# Editing a helical minibinder against FlgN

The site on Desulfurobacterium FlgN, a flagellar biosynthesis protein, spreads leucine, isoleucine and methionine across helices and loops, among charged side chains and exposed backbone. A binder has to cover that greasy surface without stranding polar groups away from water.

Target sequence: MNVKEELDTLVKLLEEENILLKKGITEPKAADRLLQISKEKRNILAELAKLEAKDLNPFKETIEKIEELNKRNSLLLLNNMDMLEETVKALIPEEYIEVYSKDGKLAQNRSIFGKKV

Starting binder sequence: SKSYAAKILEFLANGYSKRYGEYFPGDPGQYFKVLKYVSKALEAKEKYEKGELSEEDFNKAKEELLEVVKKARELASKQ

The two are predicted to dock like this:
Amino acid sequence: MNVKEELDTLVKLLEEENILLKKGITEPKAADRLLQISKEKRNILAELAKLEAKDLNPFKETIEKIEELNKRNSLLLLNNMDMLEETVKALIPEEYIEVYSKDGKLAQNRSIFGKKV
Amino acid sequence: SKSYAAKILEFLANGYSKRYGEYFPGDPGQYFKVLKYVSKALEAKEKYEKGELSEEDFNKAKEELLEVVKKARELASKQ
């Protein structure tokens, strides 16, 4: 495994992910590409997890860039997930998106995708 | 003791899965499917409003999104 090449690939994936996430939720082709990026990132991270810290120390600047990009993308993802939920509510009949308790009353503390609020 | 680099990689691995799991606890991969069909429904809505898509085709896009949302909720309820 060439550590520098794997880290550079991760940077490129994160940069592409950033561009796609900035487009929000309006491009169907972005969803397929974001899924593929997610799989590629997972594979790289699984390989990097086998390394000891001494193997990574020479690449501190690249790893710091990866951390910054991932933090930016995580915030964009959170915003896009909120937009996604609001859009589903706008497009779908309310009876299919409301959350109900065992007694049939509306459970106000849940998102339509299971996230607790 | 872990180096700075090792701590960052561990953070990336943990935060990555957590974000998807918070919104889609049954199957985090469902995010991408819901995103795809929401995006398609928004595209259909814009075309319908411009007179470039029939009401029937717009309704079909919404029905497809509904089925994807139902599946995501079913998977979430198994948690």

All structures and binding effects here are computed, not measured. Each design is built on the running best and compared with it, and edits carry forward only where stated.

## 1. Y20R, P25I and R73S

Together, Y20R, P25I and R73S give a poorer predicted binder. Binder Tyr20 lies against target Leu77 and Met81, whereas arginine finds no stable partner. Ser73 loses the hydrogen bond to the target's Ile112 backbone, and position 25 stays peripheral. The pose shifts, and the effects cannot be separated.

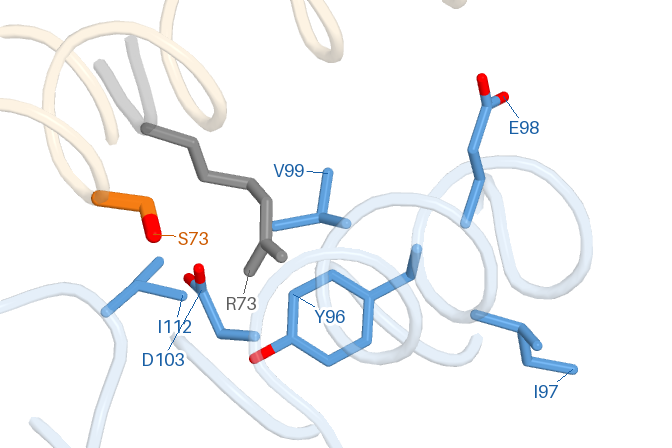
R73S near target Val99, Asp103 and Ile112, with the old side chain gray, the new one orange and target residues blue. In every panel, a dashed line is a polar contact in that particular model; the text counts only contacts that most of the models share.

## 2. L65F

L65F is predicted to be strongly deleterious. Leu65, in the binder's third helix, rests against target Leu91 and Ile92, but with phenylalanine the binder cannot be placed reliably. Both residues are hydrophobic, so the ring's size or shape is the likely problem.

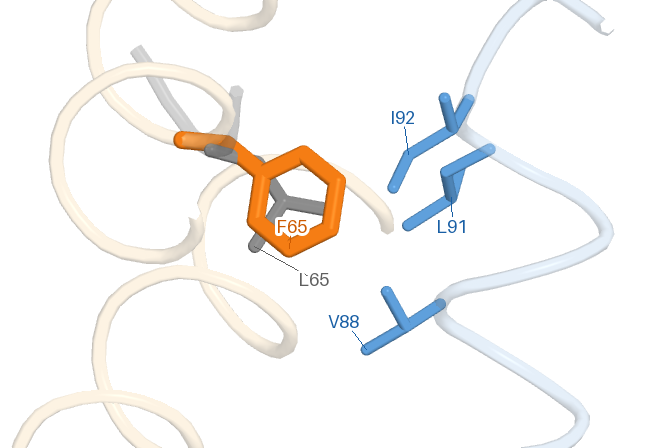
L65F beside target Val88, Leu91 and Ile92.

## 3. R73F

R73F is computed to be unfavorable. The ring meets target Tyr100 and Ile112 but cannot replace arginine's hydrogen bond to the Ile112 backbone. Binder Tyr23 also loses its bond to target Asp82. The added nonpolar contact apparently fails to compensate.

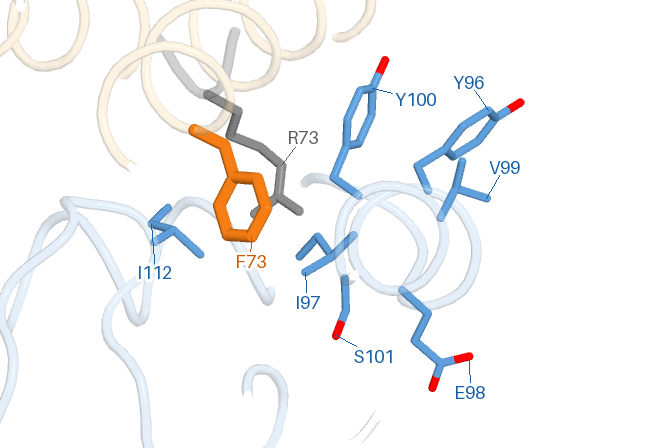
R73F near target Tyr100 and Ile112.

## 4. L65K

With L65K, the design is much less likely to bind, by the model. A charged side chain replaces the leucine facing target Leu91 and Ile92, and again no reliable pose emerges. Taken with L65F, this suggests that both hydrophobicity and shape matter here.

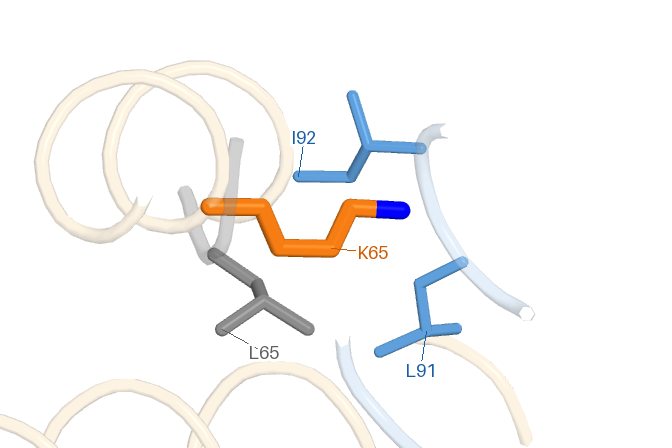
L65K beside target Leu91 and Ile92.

## 5. A6Q

A6Q is predicted to be beneficial. Alanine in the binder's first helix makes no lasting contact, while glutamine hydrogen-bonds to the backbone of target Leu51 and touches Ala53. Its longer reach and amide tip plausibly suit this exposed backbone. The design becomes the running best.

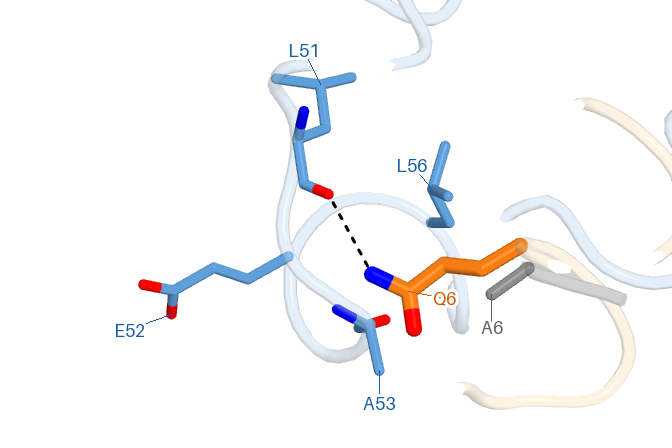
A6Q near target Leu51, Glu52, Ala53 and Leu56.

## 6. R19K, L35K and L42N

The combination of R19K, L35K and L42N is computed to be highly unfavorable. Lys19 trades contact with target Leu78 for a hydrogen bond to Ser74, and Lys35 bonds to the target's Gly24 backbone. However, binder positions 35 and 42 both let go of target Ile25, and Asn42 only grazes the surface. Lost hydrophobic cover may outweigh the new bonds.

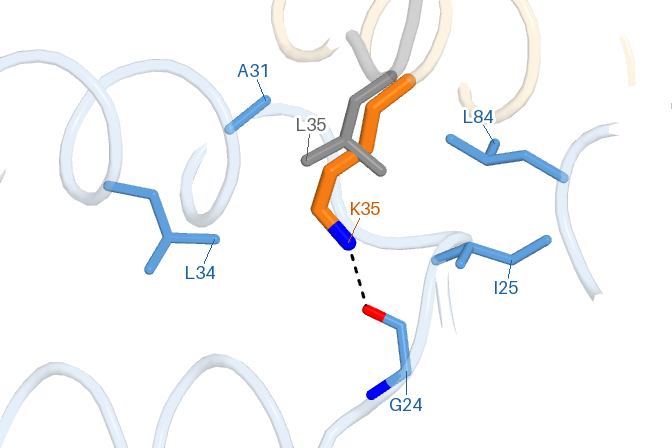
L35K among target Gly24, Ile25, Ala31, Leu34 and Leu84.

## 7. Y20K

Y20K yields a poorer predicted binder. Lysine abandons tyrosine's contacts with target Leu77 and Met81, the pose moves, and binder Tyr23 loses its bond to target Asp82. Arginine behaves similarly in design 1, suggesting that this nonpolar patch holds a charged side chain poorly.

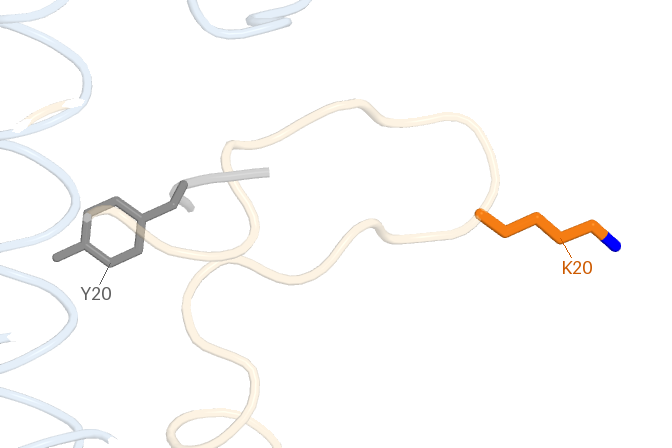
Y20K with the old binder laid onto the new pose and no target residue close enough to draw.

## 8. Q6E, V34L and K62L

Q6E, V34L and K62L are jointly predicted to be very deleterious. Glu6 loses the bond to the target's Leu51 backbone, perhaps because a carboxylate cannot donate a hydrogen bond. Leu34 keeps target Leu84 but loses Phe113, while Leu62 settles against target Leu91. The binder also shifts, and no edit can be singled out.

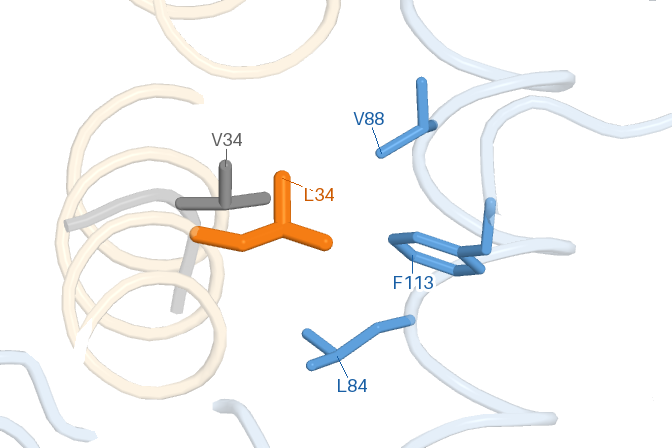
V34L near target Leu84, Val88 and Phe113.

## 9. A5N, L12F and F24L

With A5N, L12F and F24L, the design is less likely to bind, by the model. Asn5 exchanges target Leu56 and Ile63 for hydrogen bonds to Asn57 and the Ala53 backbone, while binder Gln6 loses its own backbone bond. Phe12 keeps target Leu45 and swaps Asn70 for Ile63 and Ile66. Leu24 loses target Phe113. The new contacts seem not to repay those displaced.

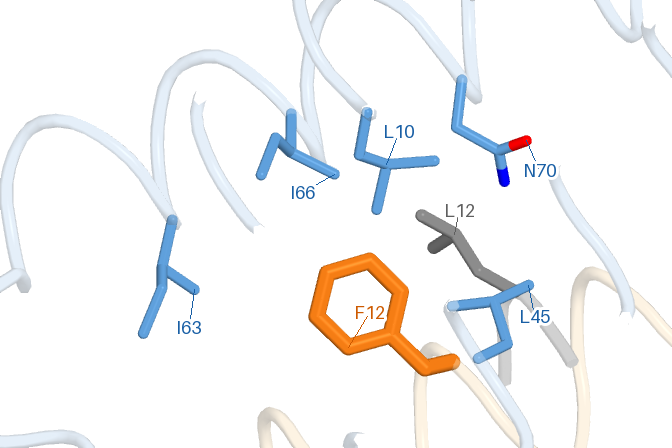
L12F among target Leu45, Ile63, Ile66 and Asn70.

## 10. L12F, F32T and L42E

L12F, F32T and L42E make a much poorer predicted binder. Phe12 retains only target Leu45, and Thr32 touches target Ala31 instead of Leu34 and Leu35. Glu42 leaves target Ile25, Thr26 and Thr87 for Leu91, and binder Ser39 loses its backbone bond. A loosened second helix could explain the result.

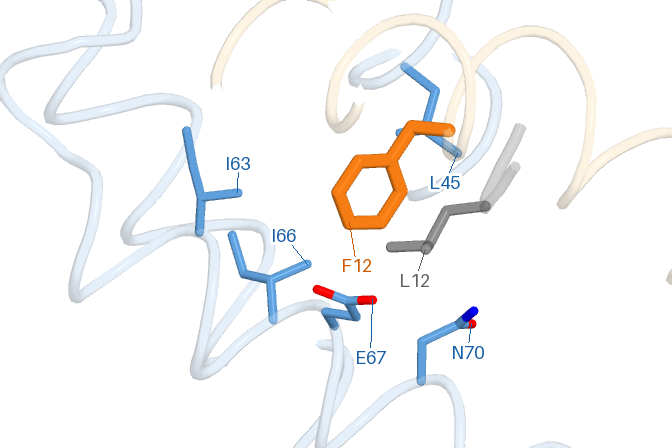
L12F near target Leu45, Ile66, Glu67 and Asn70.

## 11. V69L

V69L is computed to be strongly unfavorable. Valine contacts target Val88 and Phe113, but leucine keeps only Phe113, and binder Leu65 loses target Leu91. The space appears too closely fitted for a longer, differently branched side chain.

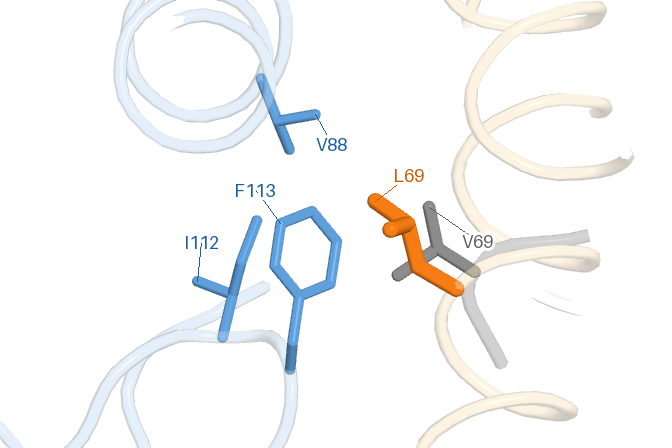
V69L beside target Val88, Ile112 and Phe113.

## 12. F24I, L35Q and R73H

As a set, F24I, L35Q and R73H are predicted to be roughly neutral. In a shifted pose, Ile24 meets target Leu77 instead of Phe113. Gln35 preserves leucine's contacts and adds a bond to the target's Gly24 backbone. His73 gives up arginine's backbone bonds and lies against target Val99 and Tyr100. Gains may offset losses, and the edits are not kept.

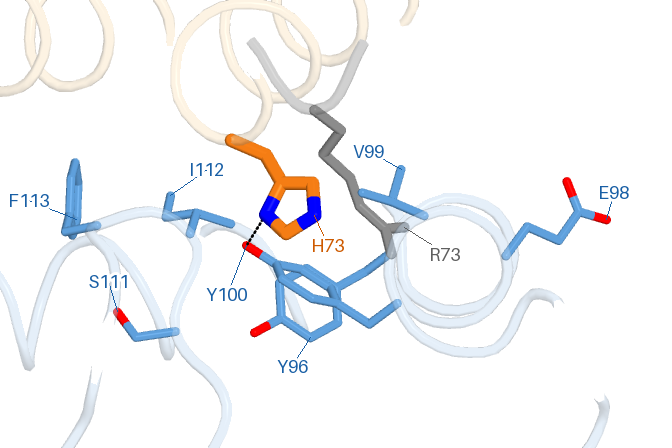
R73H near target Glu98, Val99, Tyr100 and Ile112.

## 13. L66K

L66K is predicted to be deleterious. Lysine keeps target Ile92 and forms a salt bridge with Glu94, but loses Tyr96. Contacts along the binder's first helix also slip. A salt bridge competing with water may be worth less than the packing it replaces.

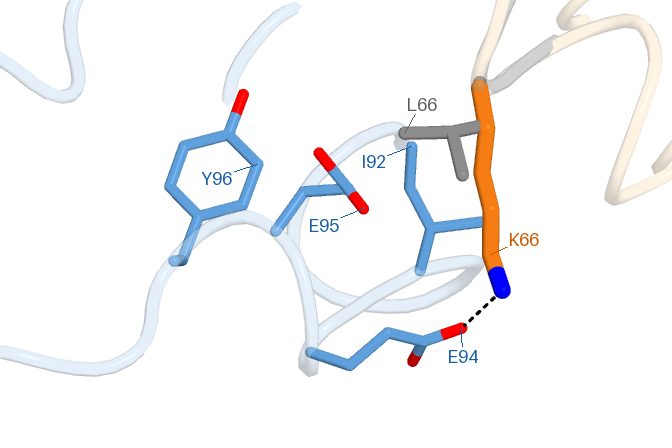
L66K among target Ile92, Glu94, Glu95 and Tyr96.

## 14. F24W, S39A and V69F

The design carrying F24W, S39A and V69F is far less likely to bind, by the model. Trp24 adds target Met81, and Phe69 adds target Ile92 and Ile112, but Ala39 loses the hydrogen bond to the target's Ile25 backbone. The missing hydroxyl or crowding at binder position 69 could each contribute.

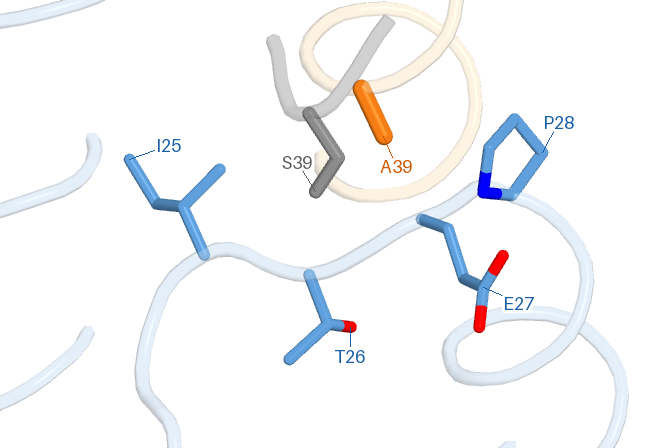
S39A beside target Ile25, Thr26, Glu27 and Pro28.

## 15. Q6W, E22D and F32Y

Q6W, E22D and F32Y are computed to be unfavorable together. Trp6 touches target Ala49 but forfeits the Leu51 backbone bond, and binder position 22 remains marginal. Tyr32 gains a hydrogen bond to target Glu17, yet the pose moves and binder Tyr20 loses target Leu77. Any local gain may be masked by these losses.

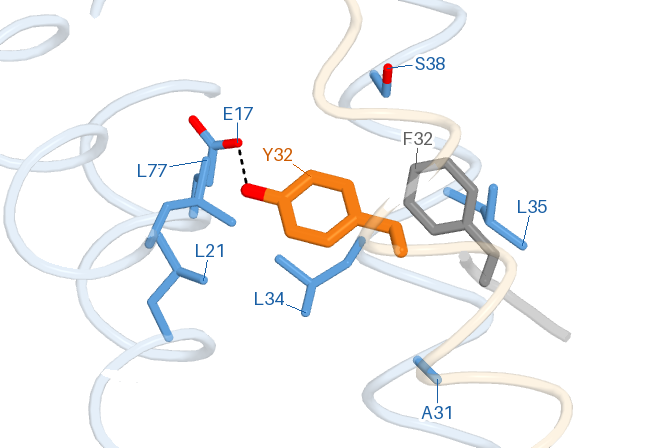
F32Y among target Glu17, Leu21, Leu34, Leu35 and Ser38.

## 16. S39M

S39M gives a far poorer predicted binder. Methionine still meets target Glu27 and Pro28 but loses Thr26 and the Ile25 backbone bond, as alanine does in design 14. This target loop seems to favor a small hydrogen-bond donor.

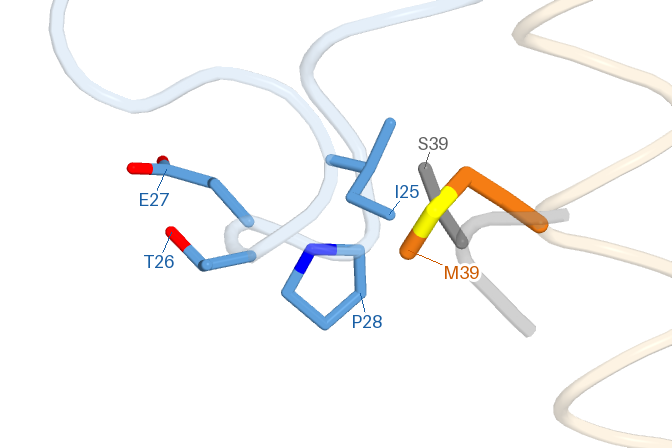
S39M beside target Ile25, Thr26, Glu27 and Pro28.

## 17. L12V, Y20L and S77K

L12V, Y20L and S77K produce a better predicted binder. Val12 keeps target Leu45 and Asn70 and adds Ile66. Leu20 holds target Leu77 and Met81, so that contact needs no ring, and binder position 77 stays off the interface. Binder Tyr16 moves from target Ser38 and Arg42 to Leu77 and a hydrogen bond with Glu17. Smaller neighbors may permit this move, though no edit is tested alone. All three enter the running best.

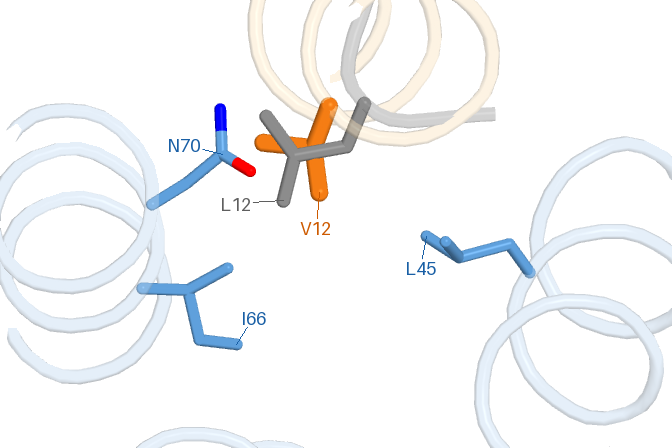
L12V near target Leu45, Ile66 and Asn70.

## 18. Y23N

Y23N is predicted to be severely deleterious. Tyrosine lies against target Met81 and Lys115 and hydrogen-bonds to Asp82 and Lys115. Asparagine instead engages target Phe113 and its backbone. It is probably too short to supply both the ring's packing and the hydroxyl's reach.

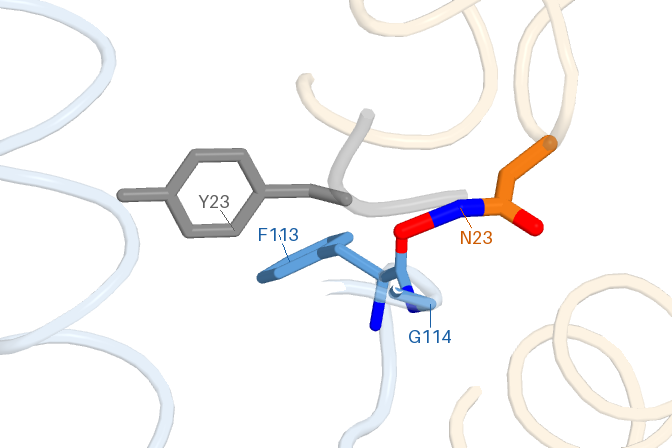
Y23N near target Phe113 and Gly114, with the old binder laid onto the new pose.

## 19. S3A

S3A is computed to be about neutral. Alanine sits against target Ala53, which serine only brushes, and binder Tyr4 gains target Lys60. These contacts near the chain end appear to matter little, and the edit is not kept.

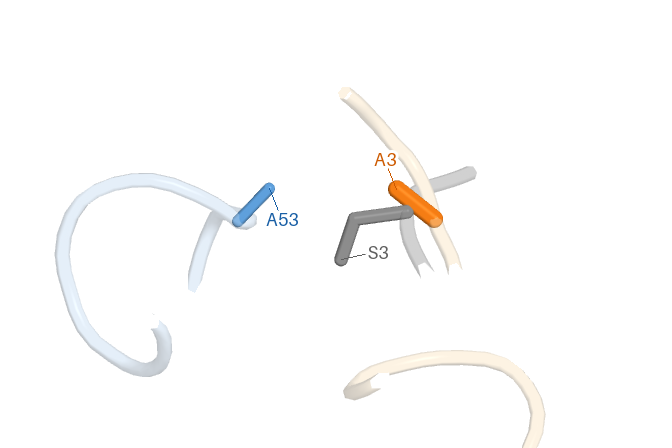
S3A beside target Ala53.

## The overall best

Design 17, carrying A6Q, L12V, Y20L and S77K, is the overall best. It is a far better predicted binder than the start, and its interface is modelled with confidence.

Final sequence: SKSYAQKILEFVANGYSKRLGEYFPGDPGQYFKVLKYVSKALEAKEKYEKGELSEEDFNKAKEELLEVVKKARELAKKQ

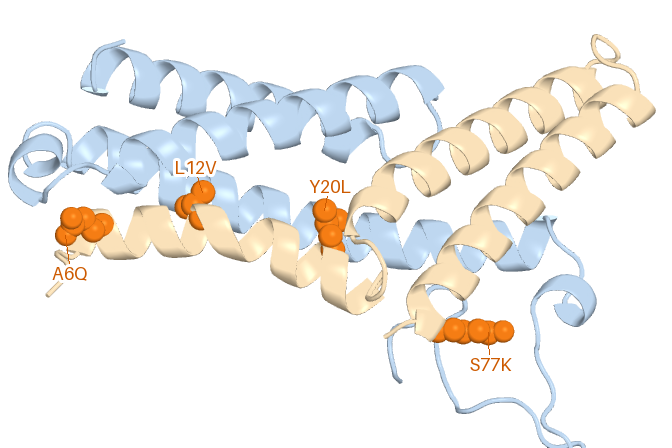
The final complex, with the target pale blue, the binder pale orange and side chains that differ from the start as orange spheres.

## What FlgN wants from a binder

On the binder's first helix, the predictions favor glutamine at position 6 for the target's Leu51 backbone, and tyrosine at 23 for target Met81, Asp82 and Lys115. Binder position 20 suits a hydrophobic side chain against target Leu77 and Met81. Leucine there and valine at 12 are supported only within a combined edit.

On the second helix, they favor serine at 39, bonded to the target's Ile25 backbone. The binder's Phe32, Val34, Leu35 and Leu42 supply nonpolar cover, although their individual worth is untested and glutamine at 35 is tolerated in one combination.

On the third helix, they favor closely fitted aliphatic residues: binder Leu65, Leu66 and Val69 against target Val88, Leu91, Ile92, Tyr96 and Phe113. At binder position 73, arginine's backbone bonding is preferred to a phenylalanine ring.

The predictions argue against positive charge at binder positions 20, 65 and 66, extra bulk at 39, 65 and 69, and trading an established interaction for a new contact merely because one is available.